# A nanobody against a helical face of 4a-hydroxytetrahydrobiopterin dehydratase

The surface covered by this nanobody was a largely helical face of Moraxella 4a-hydroxytetrahydrobiopterin dehydratase, where methionine, alanine and aromatic side chains lay among a few charged ones. All structures and binding effects described here were computed, and none was measured.

Target sequence: MSSLTADQVALQLDTLPNWQQDGNSLIKTYQFADFATAMAFIMRVAFYAESLEHYPTWENYFNTVKVRIGDAKQGAVQSRDVQLAKRMESAAAGFTAQ

Starting nanobody: EVQLVESGGGLVQPGGSLRLSCAASGFISSILAIGWFRQAPGQEREFVALIFTRPPVTDYSDSAKGRFTISRDNAKNTVYLQMNSLKPEDTGVYFCAALTLAAVPSPSGFKAYWGQGTQVTVSS

This is the structural model for those sequences.
């Protein structure tokens, strides 16, 4: 687990569609076709989160999942934050929402 | 409290097929979703396919779509992964995984169970 420099974060974000840095956290909002699809996405990500022992802060309303990765108090974006974001992108790719 | 046992792995030529099995036992009524992940040497575990129990919906990774099929035999409490058109990049250890609601507070609200894995090798 390691802290990333600003340049390293910027490089990683180039490969992560619609992810943004907010302070030292990574954020994205997903929209899916319906509630069932949003729940399927959440369950798929839960496997990744448990595997990494690293978890998002997230909110689901109907078809929308708002995501923040990274503790608000952390001093820099961590490599595991990017790993989880990449897993979330992989989980989302199998559904109709982008 | 849930036990998962994989089988069916092996060595296969590119373009070949394998069928993996995952026998679930223990407190299986608690399973919300069950499926397959794989791990290549030096890589993180990668989602392959998942089947939900309510509703019974399937989900596939992009790399699995069109080539792999997940299915369930309710009478045997067994989930299958039919893998066709195998490629060298499909090589890895395939883990069965199941997801339940967490019985105690957890960051995700879920509890994941993993099998011990079965090796799949696609040699060129």

Numbering runs sequentially along each chain and follows no antibody scheme. At the outset, the binder's CDR loops gathered around target Met43, and its framework lay against target Phe47 and Tyr48. Binder Asp59 formed a salt bridge with target Arg44. Each step applied swaps chosen by a script to the incumbent, the best design up to that point.

## 1. L99M

Binder Leu99, in CDR3, rested against target Met43, Ala46 and Phe47. The predicted binding outcome for L99M, with the starting design as the point of comparison, was a wash.

Methionine touched the same residues, and binder Ala33 picked up a contact with target Met43. The site appeared to accept either a branched or an unbranched nonpolar chain of this size. The starting design remained the incumbent.

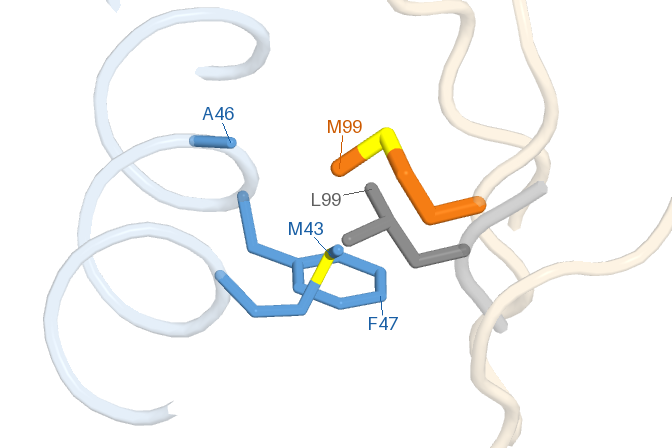
L99M is shown with the old side chain in gray, the new one in orange, and target Met43, Ala46 and Phe47 in blue. The close-ups each come from a single predicted structure, whose polar contacts are dashed; the text counts only contacts that most of the models share.

## 2. F52L/L99M/S108W

Binder Phe52, in CDR2, touched target Ala40 and Met43, and Leu99 met target Met43, Ala46 and Phe47. In CDR3, Ser108 lay against target Tyr55 and hydrogen-bonded to Glu50. On this prediction, F52L/L99M/S108W would make binding much stronger, and the variant became the incumbent.

Tryptophan kept serine's partners while reaching target Ala46, Ala49, Pro56 and Trp58. Leu52 added target Met39, and Met99 retained leucine's contacts. An indole can bury a broad surface and still donate a hydrogen bond, which plausibly helped, although this step alone could not apportion the credit.

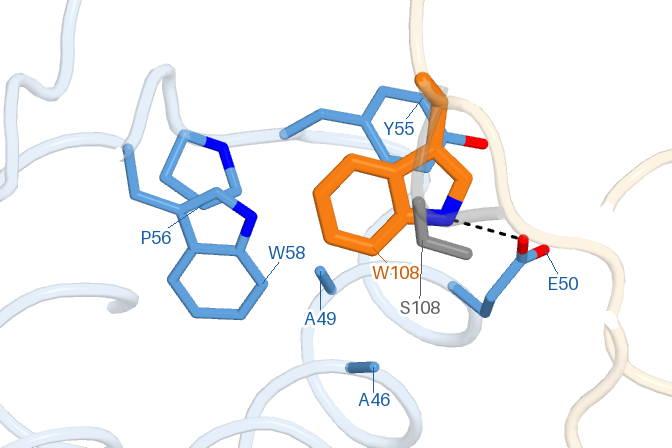
S108W is shown with target Ala46, Ala49, Glu50, Tyr55, Pro56 and Trp58.

## 3. P55M

Binder Pro55, in CDR2, touched only target Ala36. Should P55M be adopted, the prediction ran, the target would be held more tightly.

Methionine kept that contact and extended to target Phe35 and Met39. Its longer, flexible chain probably covered nonpolar surface beyond the reach of the proline ring. The swap was carried forward.

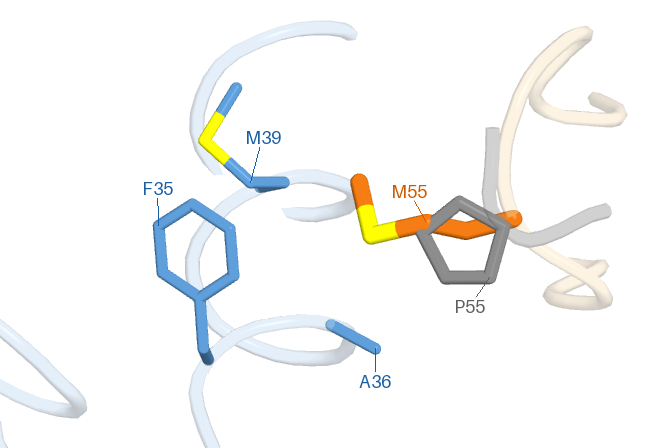
P55M is shown with target Phe35, Ala36 and Met39.

## 4. A112V

Binder Ala112, in CDR3, lay against target Glu50. The A112V variant, set against the incumbent, was modelled as a roughly equivalent binder.

Valine added target Phe47, but binder Trp114 lost its contact with that same ring, so one contact may simply have replaced another. The swap was not kept.

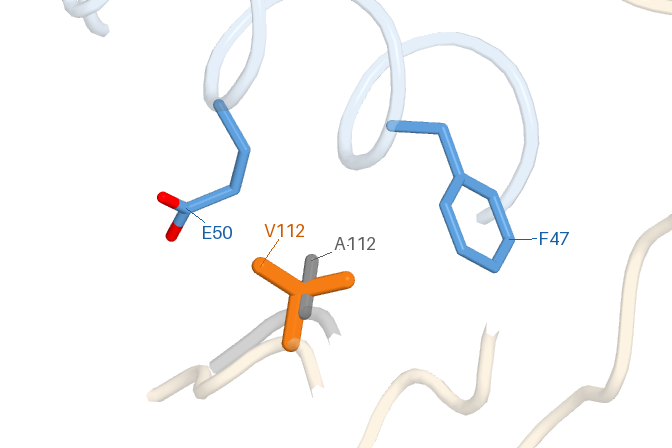
A112V is shown with target Phe47 and Glu50.

## 5. L32Y/G35N/L50F

In CDR1, Leu32 touched target Met43 and Gly35 only grazed target Phe47, while Leu50 of CDR2 met target Arg44. The computed binding outcome for L32Y/G35N/L50F, relative to the incumbent, was a heavy loss.

Tyr32 stayed on target Met43, Asn35 met target Phe47, and Phe50 spread over target Ala40, Met43, Arg44 and Phe95. Binder Leu52, however, parted from target Met39. Crowding, or the burial of a polar amide, may have outweighed the added contacts. The incumbent stood.

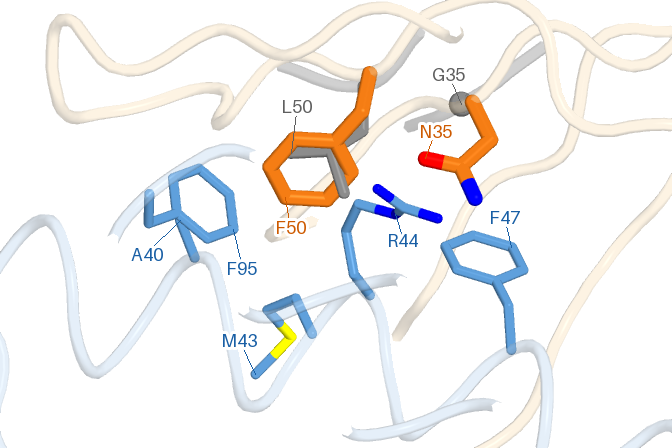
L50F and G35N are shown with target Ala40, Met43, Arg44, Phe47 and Phe95.

## 6. M55L/W108S/A112V

Binder Met55 covered target Phe35, Ala36 and Met39, Trp108 occupied the target patch between Ala46 and Trp58, and Ala112 touched target Glu50. On this prediction, M55L/W108S/A112V would leave binding about the same, so the incumbent stayed.

Leucine kept methionine's partners, and valine added target Phe47. Serine held only target Glu50 and Tyr55, while binder Pro107 and Phe110 regained target Tyr55 and Ala46, respectively. These gains may have offset the missing indole, though the contacts did not fully explain the tie.

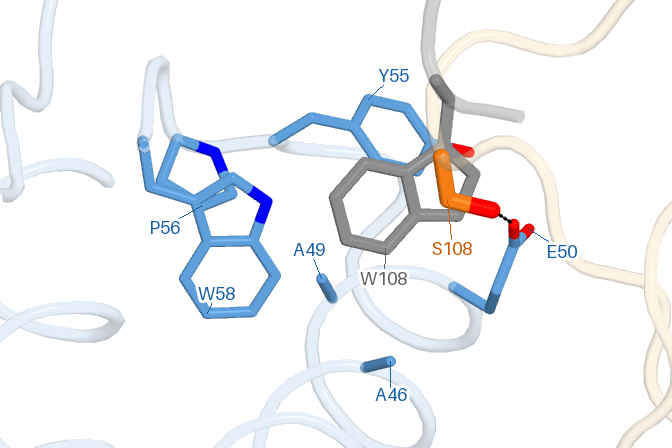
W108S is shown with target Ala46, Ala49, Glu50, Tyr55, Pro56 and Trp58.

## 7. G35Y/L50E/F110M

Binder Gly35 skimmed target Phe47, Leu50 lay on target Arg44, and Phe110 of CDR3 touched target Met43. Were G35Y/L50E/F110M adopted, the target would be expected to be held far more weakly. The swaps were dropped.

The complex could not be modelled reliably, leaving no new contacts to interpret. A ring in place of glycine and a charge in place of leucine were both plausible disturbances, but neither was tested alone.

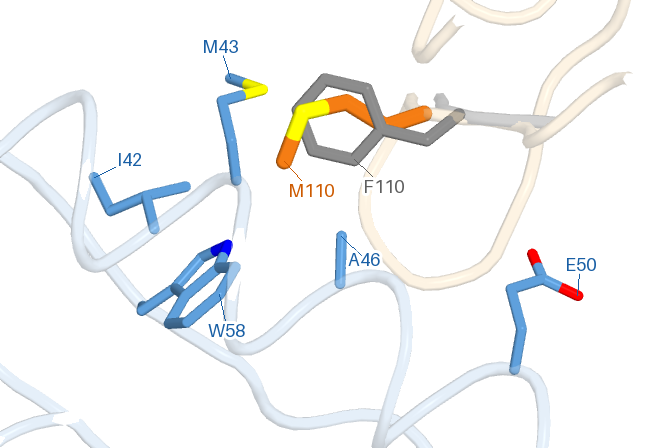
F110M is shown with target Ile42, Met43, Ala46, Glu50 and Trp58.

## 8. M55I/M99L/W108N

Binder Met55 touched target Phe35, Ala36 and Met39, Met99 lay on target Met43, Ala46 and Phe47, and Trp108 filled the patch beside target Trp58. The M55I/M99L/W108N variant, set against the incumbent, was predicted to be a weaker binder and was set aside.

Leu99 preserved methionine's contacts, but Ile55 reached only target Ala36. Asn108 kept only target Tyr55, losing the hydrogen bond to Glu50. Reduced coverage at both sites was the likely cost.

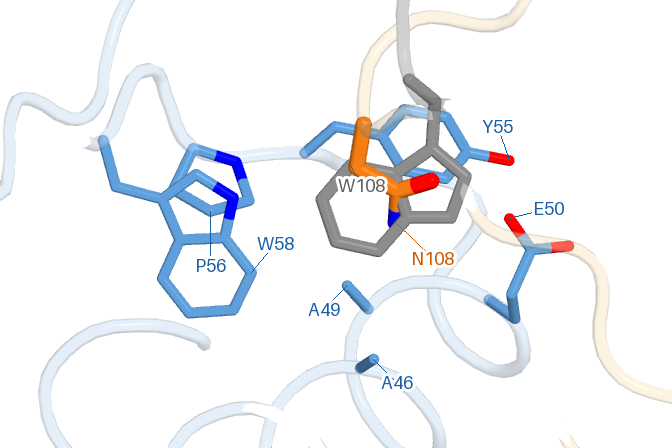
W108N is shown with target Ala46, Ala49, Glu50, Tyr55, Pro56 and Trp58.

## 9. A33S/L52Y/F110I

Binder Ala33, Leu52 and Phe110 all converged on target Met43, with Leu52 also touching target Met39 and Ala40. The predicted binding outcome for A33S/L52Y/F110I was a large loss against the incumbent, which remained in place.

No dependable bound arrangement emerged. New hydroxyl groups and altered shapes may have spoiled the nonpolar enclosure of target Met43, but no single swap could be blamed.

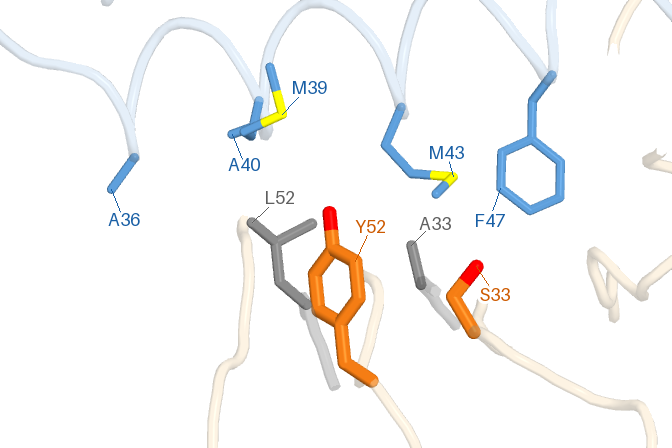
L52Y and A33S are shown with target Ala36, Met39, Ala40, Met43 and Phe47.

## 10. M55F/G109P/A112V

Binder Met55 lay on target Phe35, Ala36 and Met39, Gly109 had no lasting contact with the target, and Ala112 touched target Glu50. On this prediction, M55F/G109P/A112V would make binding stronger, and all three swaps entered the incumbent.

Phe55 kept target Phe35 and Ala36 but gave up Met39, and Val112 added target Phe47. Pro109 made no steady contact, yet its neighbour Phe110 gained target Ile42 and Ala46. Proline may have stiffened CDR3 in a favorable shape, although its effect was not isolated.

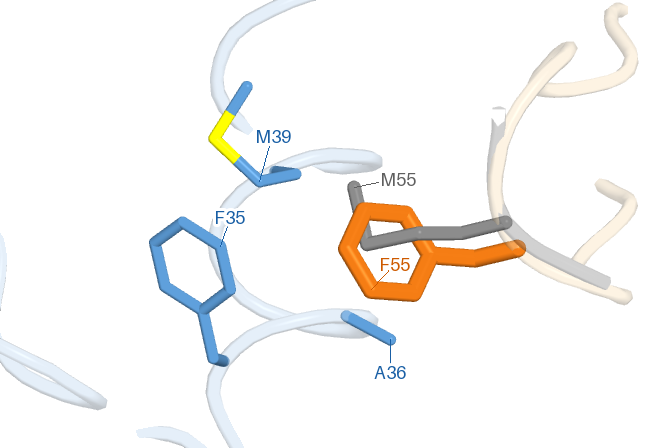
M55F is shown with target Phe35, Ala36 and Met39.

## 11. L52F/M99L/W108S

Binder Leu52 touched target Met39, Ala40 and Met43, Met99 met target Met43, Ala46 and Phe47, and Trp108 stretched from target Ala46 to Trp58. Should L52F/M99L/W108S be adopted, the computation indicated, the target would be held much more weakly. The incumbent was retained.

Phe52 missed target Met39, and Ser108 kept only target Glu50 and Tyr55. Binder Ala33 and Leu50 also lost target Met43. This reversal of step 2 suggested that those swaps, as a group, still supported packing across the interface.

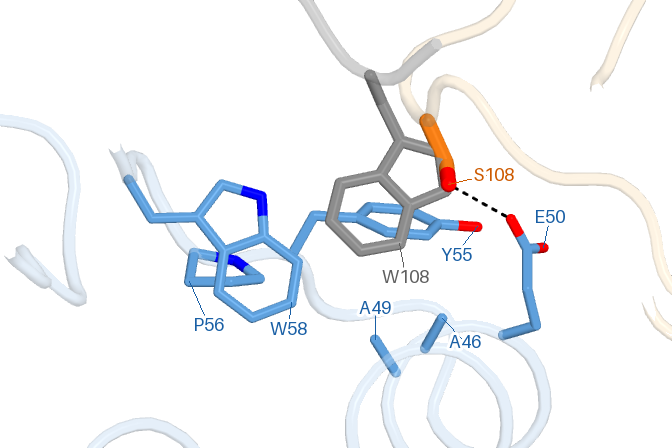
W108S is shown beside target Ala46, Ala49, Glu50, Tyr55, Pro56 and Trp58.

## 12. L52I/A97E/F110Y

Binder Leu52 covered target Met39, Ala40 and Met43. In CDR3, Ala97 touched target Phe47, and Phe110 lay on target Ile42, Met43 and Ala46. The L52I/A97E/F110Y variant was modelled as a weaker binder than the incumbent and was not kept.

Ile52 and Glu97 had the same partners as their predecessors, but Tyr110 retained only target Met43. A carboxylate against an aromatic ring and a hydroxyl near nonpolar side chains could each have given up water for little return.

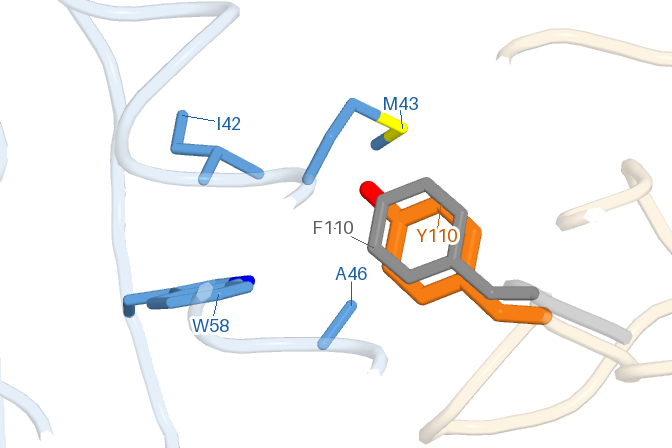
F110Y is shown with target Ile42, Met43, Ala46 and Trp58.

## 13. M99L/W108N/V112P

Binder Met99 touched target Met43, Ala46 and Phe47, Trp108 covered the patch by target Trp58, and Val112 met target Phe47 and Glu50. The computed binding outcome for M99L/W108N/V112P, compared with the incumbent, was a loss, and the swaps were discarded.

Leu99 lacked target Ala46, while Pro112 kept valine's partners. Asn108 touched target Tyr55 and hydrogen-bonded to target Glu50 and the backbone of Ala46. These polar bonds apparently did not make up for the lost nonpolar packing.

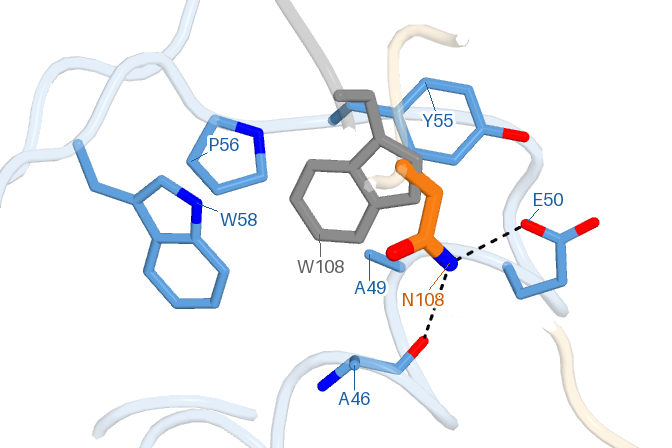
W108N is shown beside target Ala46, Ala49, Glu50, Tyr55, Pro56 and Trp58.

## 14. F110R

Binder Phe110 sat against target Ile42, Met43 and Ala46. On this prediction, F110R would make binding far weaker, so phenylalanine stayed.

Arginine left those residues and merely brushed target Glu50, forming no salt bridge. Because the swap came alone, the loss could be assigned to this position. A charged group was probably a poor substitute for a ring on so nonpolar a surface, even with an acid nearby.

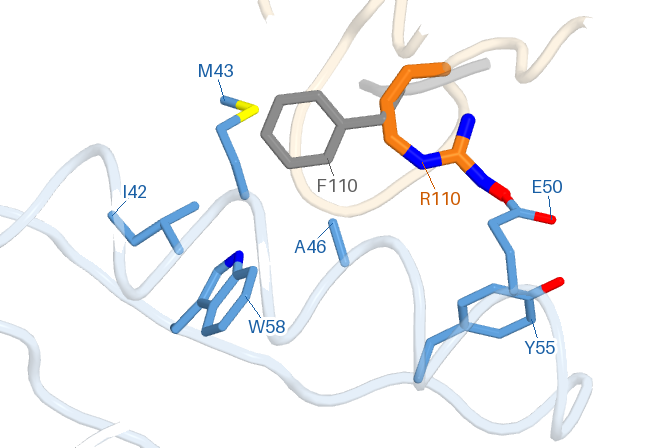
F110R is shown with target Ile42, Met43, Ala46, Glu50, Tyr55 and Trp58.

## 15. W108S

Binder Trp108 touched target Ala46, Ala49, Tyr55, Pro56 and Trp58 and hydrogen-bonded to Glu50. Were W108S adopted alone, the target would be held more weakly, according to the prediction. Tryptophan was retained.

Serine preserved the hydrogen bond and the contact with target Tyr55, so the indole's advantage most likely lay in its wider packing. The result also suggested that the companion swaps, or the different background, had masked this cost in step 6.

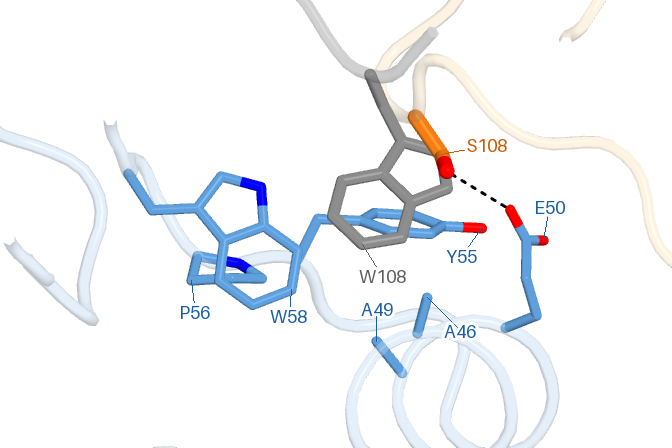
W108S is shown among target Ala46, Ala49, Glu50, Tyr55, Pro56 and Trp58.

## 16. F55M/F110V/V112E

Binder Phe55 touched target Phe35 and Ala36, Phe110 covered target Ile42, Met43 and Ala46, and Val112 met target Phe47 and Glu50. The F55M/F110V/V112E variant, set against the incumbent, was predicted to be a much weaker binder and was dropped.

Met55 regained target Met39, but Val110 made only glancing contact with target Ala46 and Glu50. Glu112 lost target Phe47 and brought its negative charge close to target Glu50. Lost packing and charge repulsion were both likely contributors.

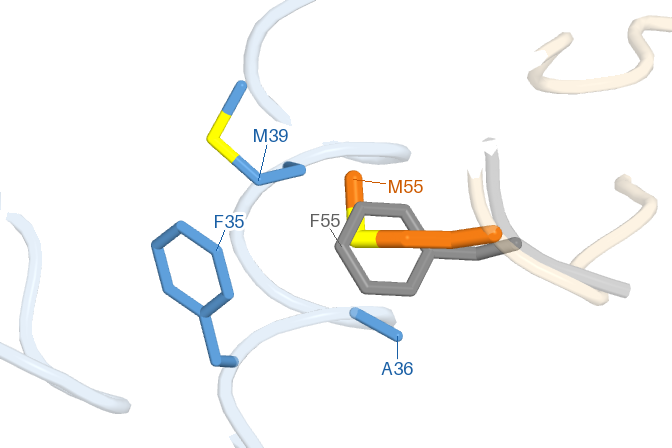
F55M is shown with target Phe35, Ala36 and Met39.

## 17. M99L/W108S/V112A

Binder Met99 lay on target Met43, Ala46 and Phe47, Trp108 spanned the patch from target Ala46 to Trp58, and Val112 touched target Phe47 and Glu50. The predicted binding outcome for M99L/W108S/V112A was a loss, leaving the incumbent unchanged.

Leu99 and Ala112 kept their predecessors' partners, whereas Ser108 touched only target Tyr55 and lacked the hydrogen bond. Removal of the indole was the simplest explanation, in keeping with step 15.

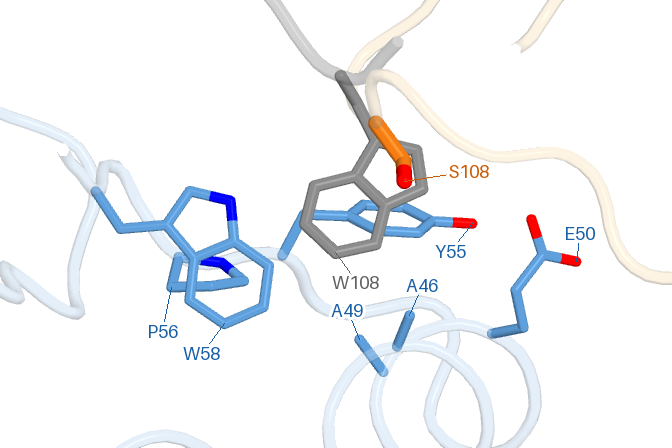
W108S is shown with target Ala46, Ala49, Glu50, Tyr55, Pro56 and Trp58.

## The resulting design and the target's preferences

The best design overall came from step 10. It carried F52L/P55F/L99M/S108W/G109P/A112V, had a confidently modelled interface, and was predicted to bind far more strongly than the starting nanobody.

Final sequence: EVQLVESGGGLVQPGGSLRLSCAASGFISSILAIGWFRQAPGQEREFVALILTRFPVTDYSDSAKGRFTISRDNAKNTVYLQMNSLKPEDTGVYFCAAMTLAAVPSPWPFKVYWGQGTQVTVSS

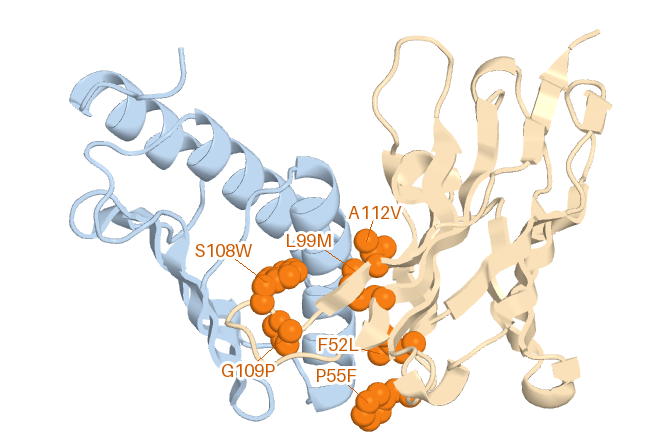
The whole final complex is shown with the target in pale blue, the binder in pale orange, and side chains that differ from the start as orange spheres.

The predictions favored broad nonpolar coverage around target Met43, Ala46 and Phe47. Single swaps gave the clearest support to binder Phe110, lying on target Ile42, Met43 and Ala46, and to Trp108, which reached target Pro56 and Trp58 while hydrogen-bonding to Glu50. At binder position 55, methionine outperformed proline, and phenylalanine likewise reached target Phe35.

Leu52 and Pro109 of the binder were favored only within combinations. Binder position 99 accepted leucine or methionine, and position 112 alanine or valine. Salt bridges from binder Asp59 to target Arg44 and from binder Glu44 to target Arg87 completed the interface, although neither was tested.

The predictions argued against arginine at binder position 110 and, in most settings, small polar residues at 108. Less certainly, because the swaps came in groups, they disfavored other replacements for Phe110, added bulk at binder positions 35 and 50, new polar groups facing target Met43 or Phe47, and an acid beside target Glu50.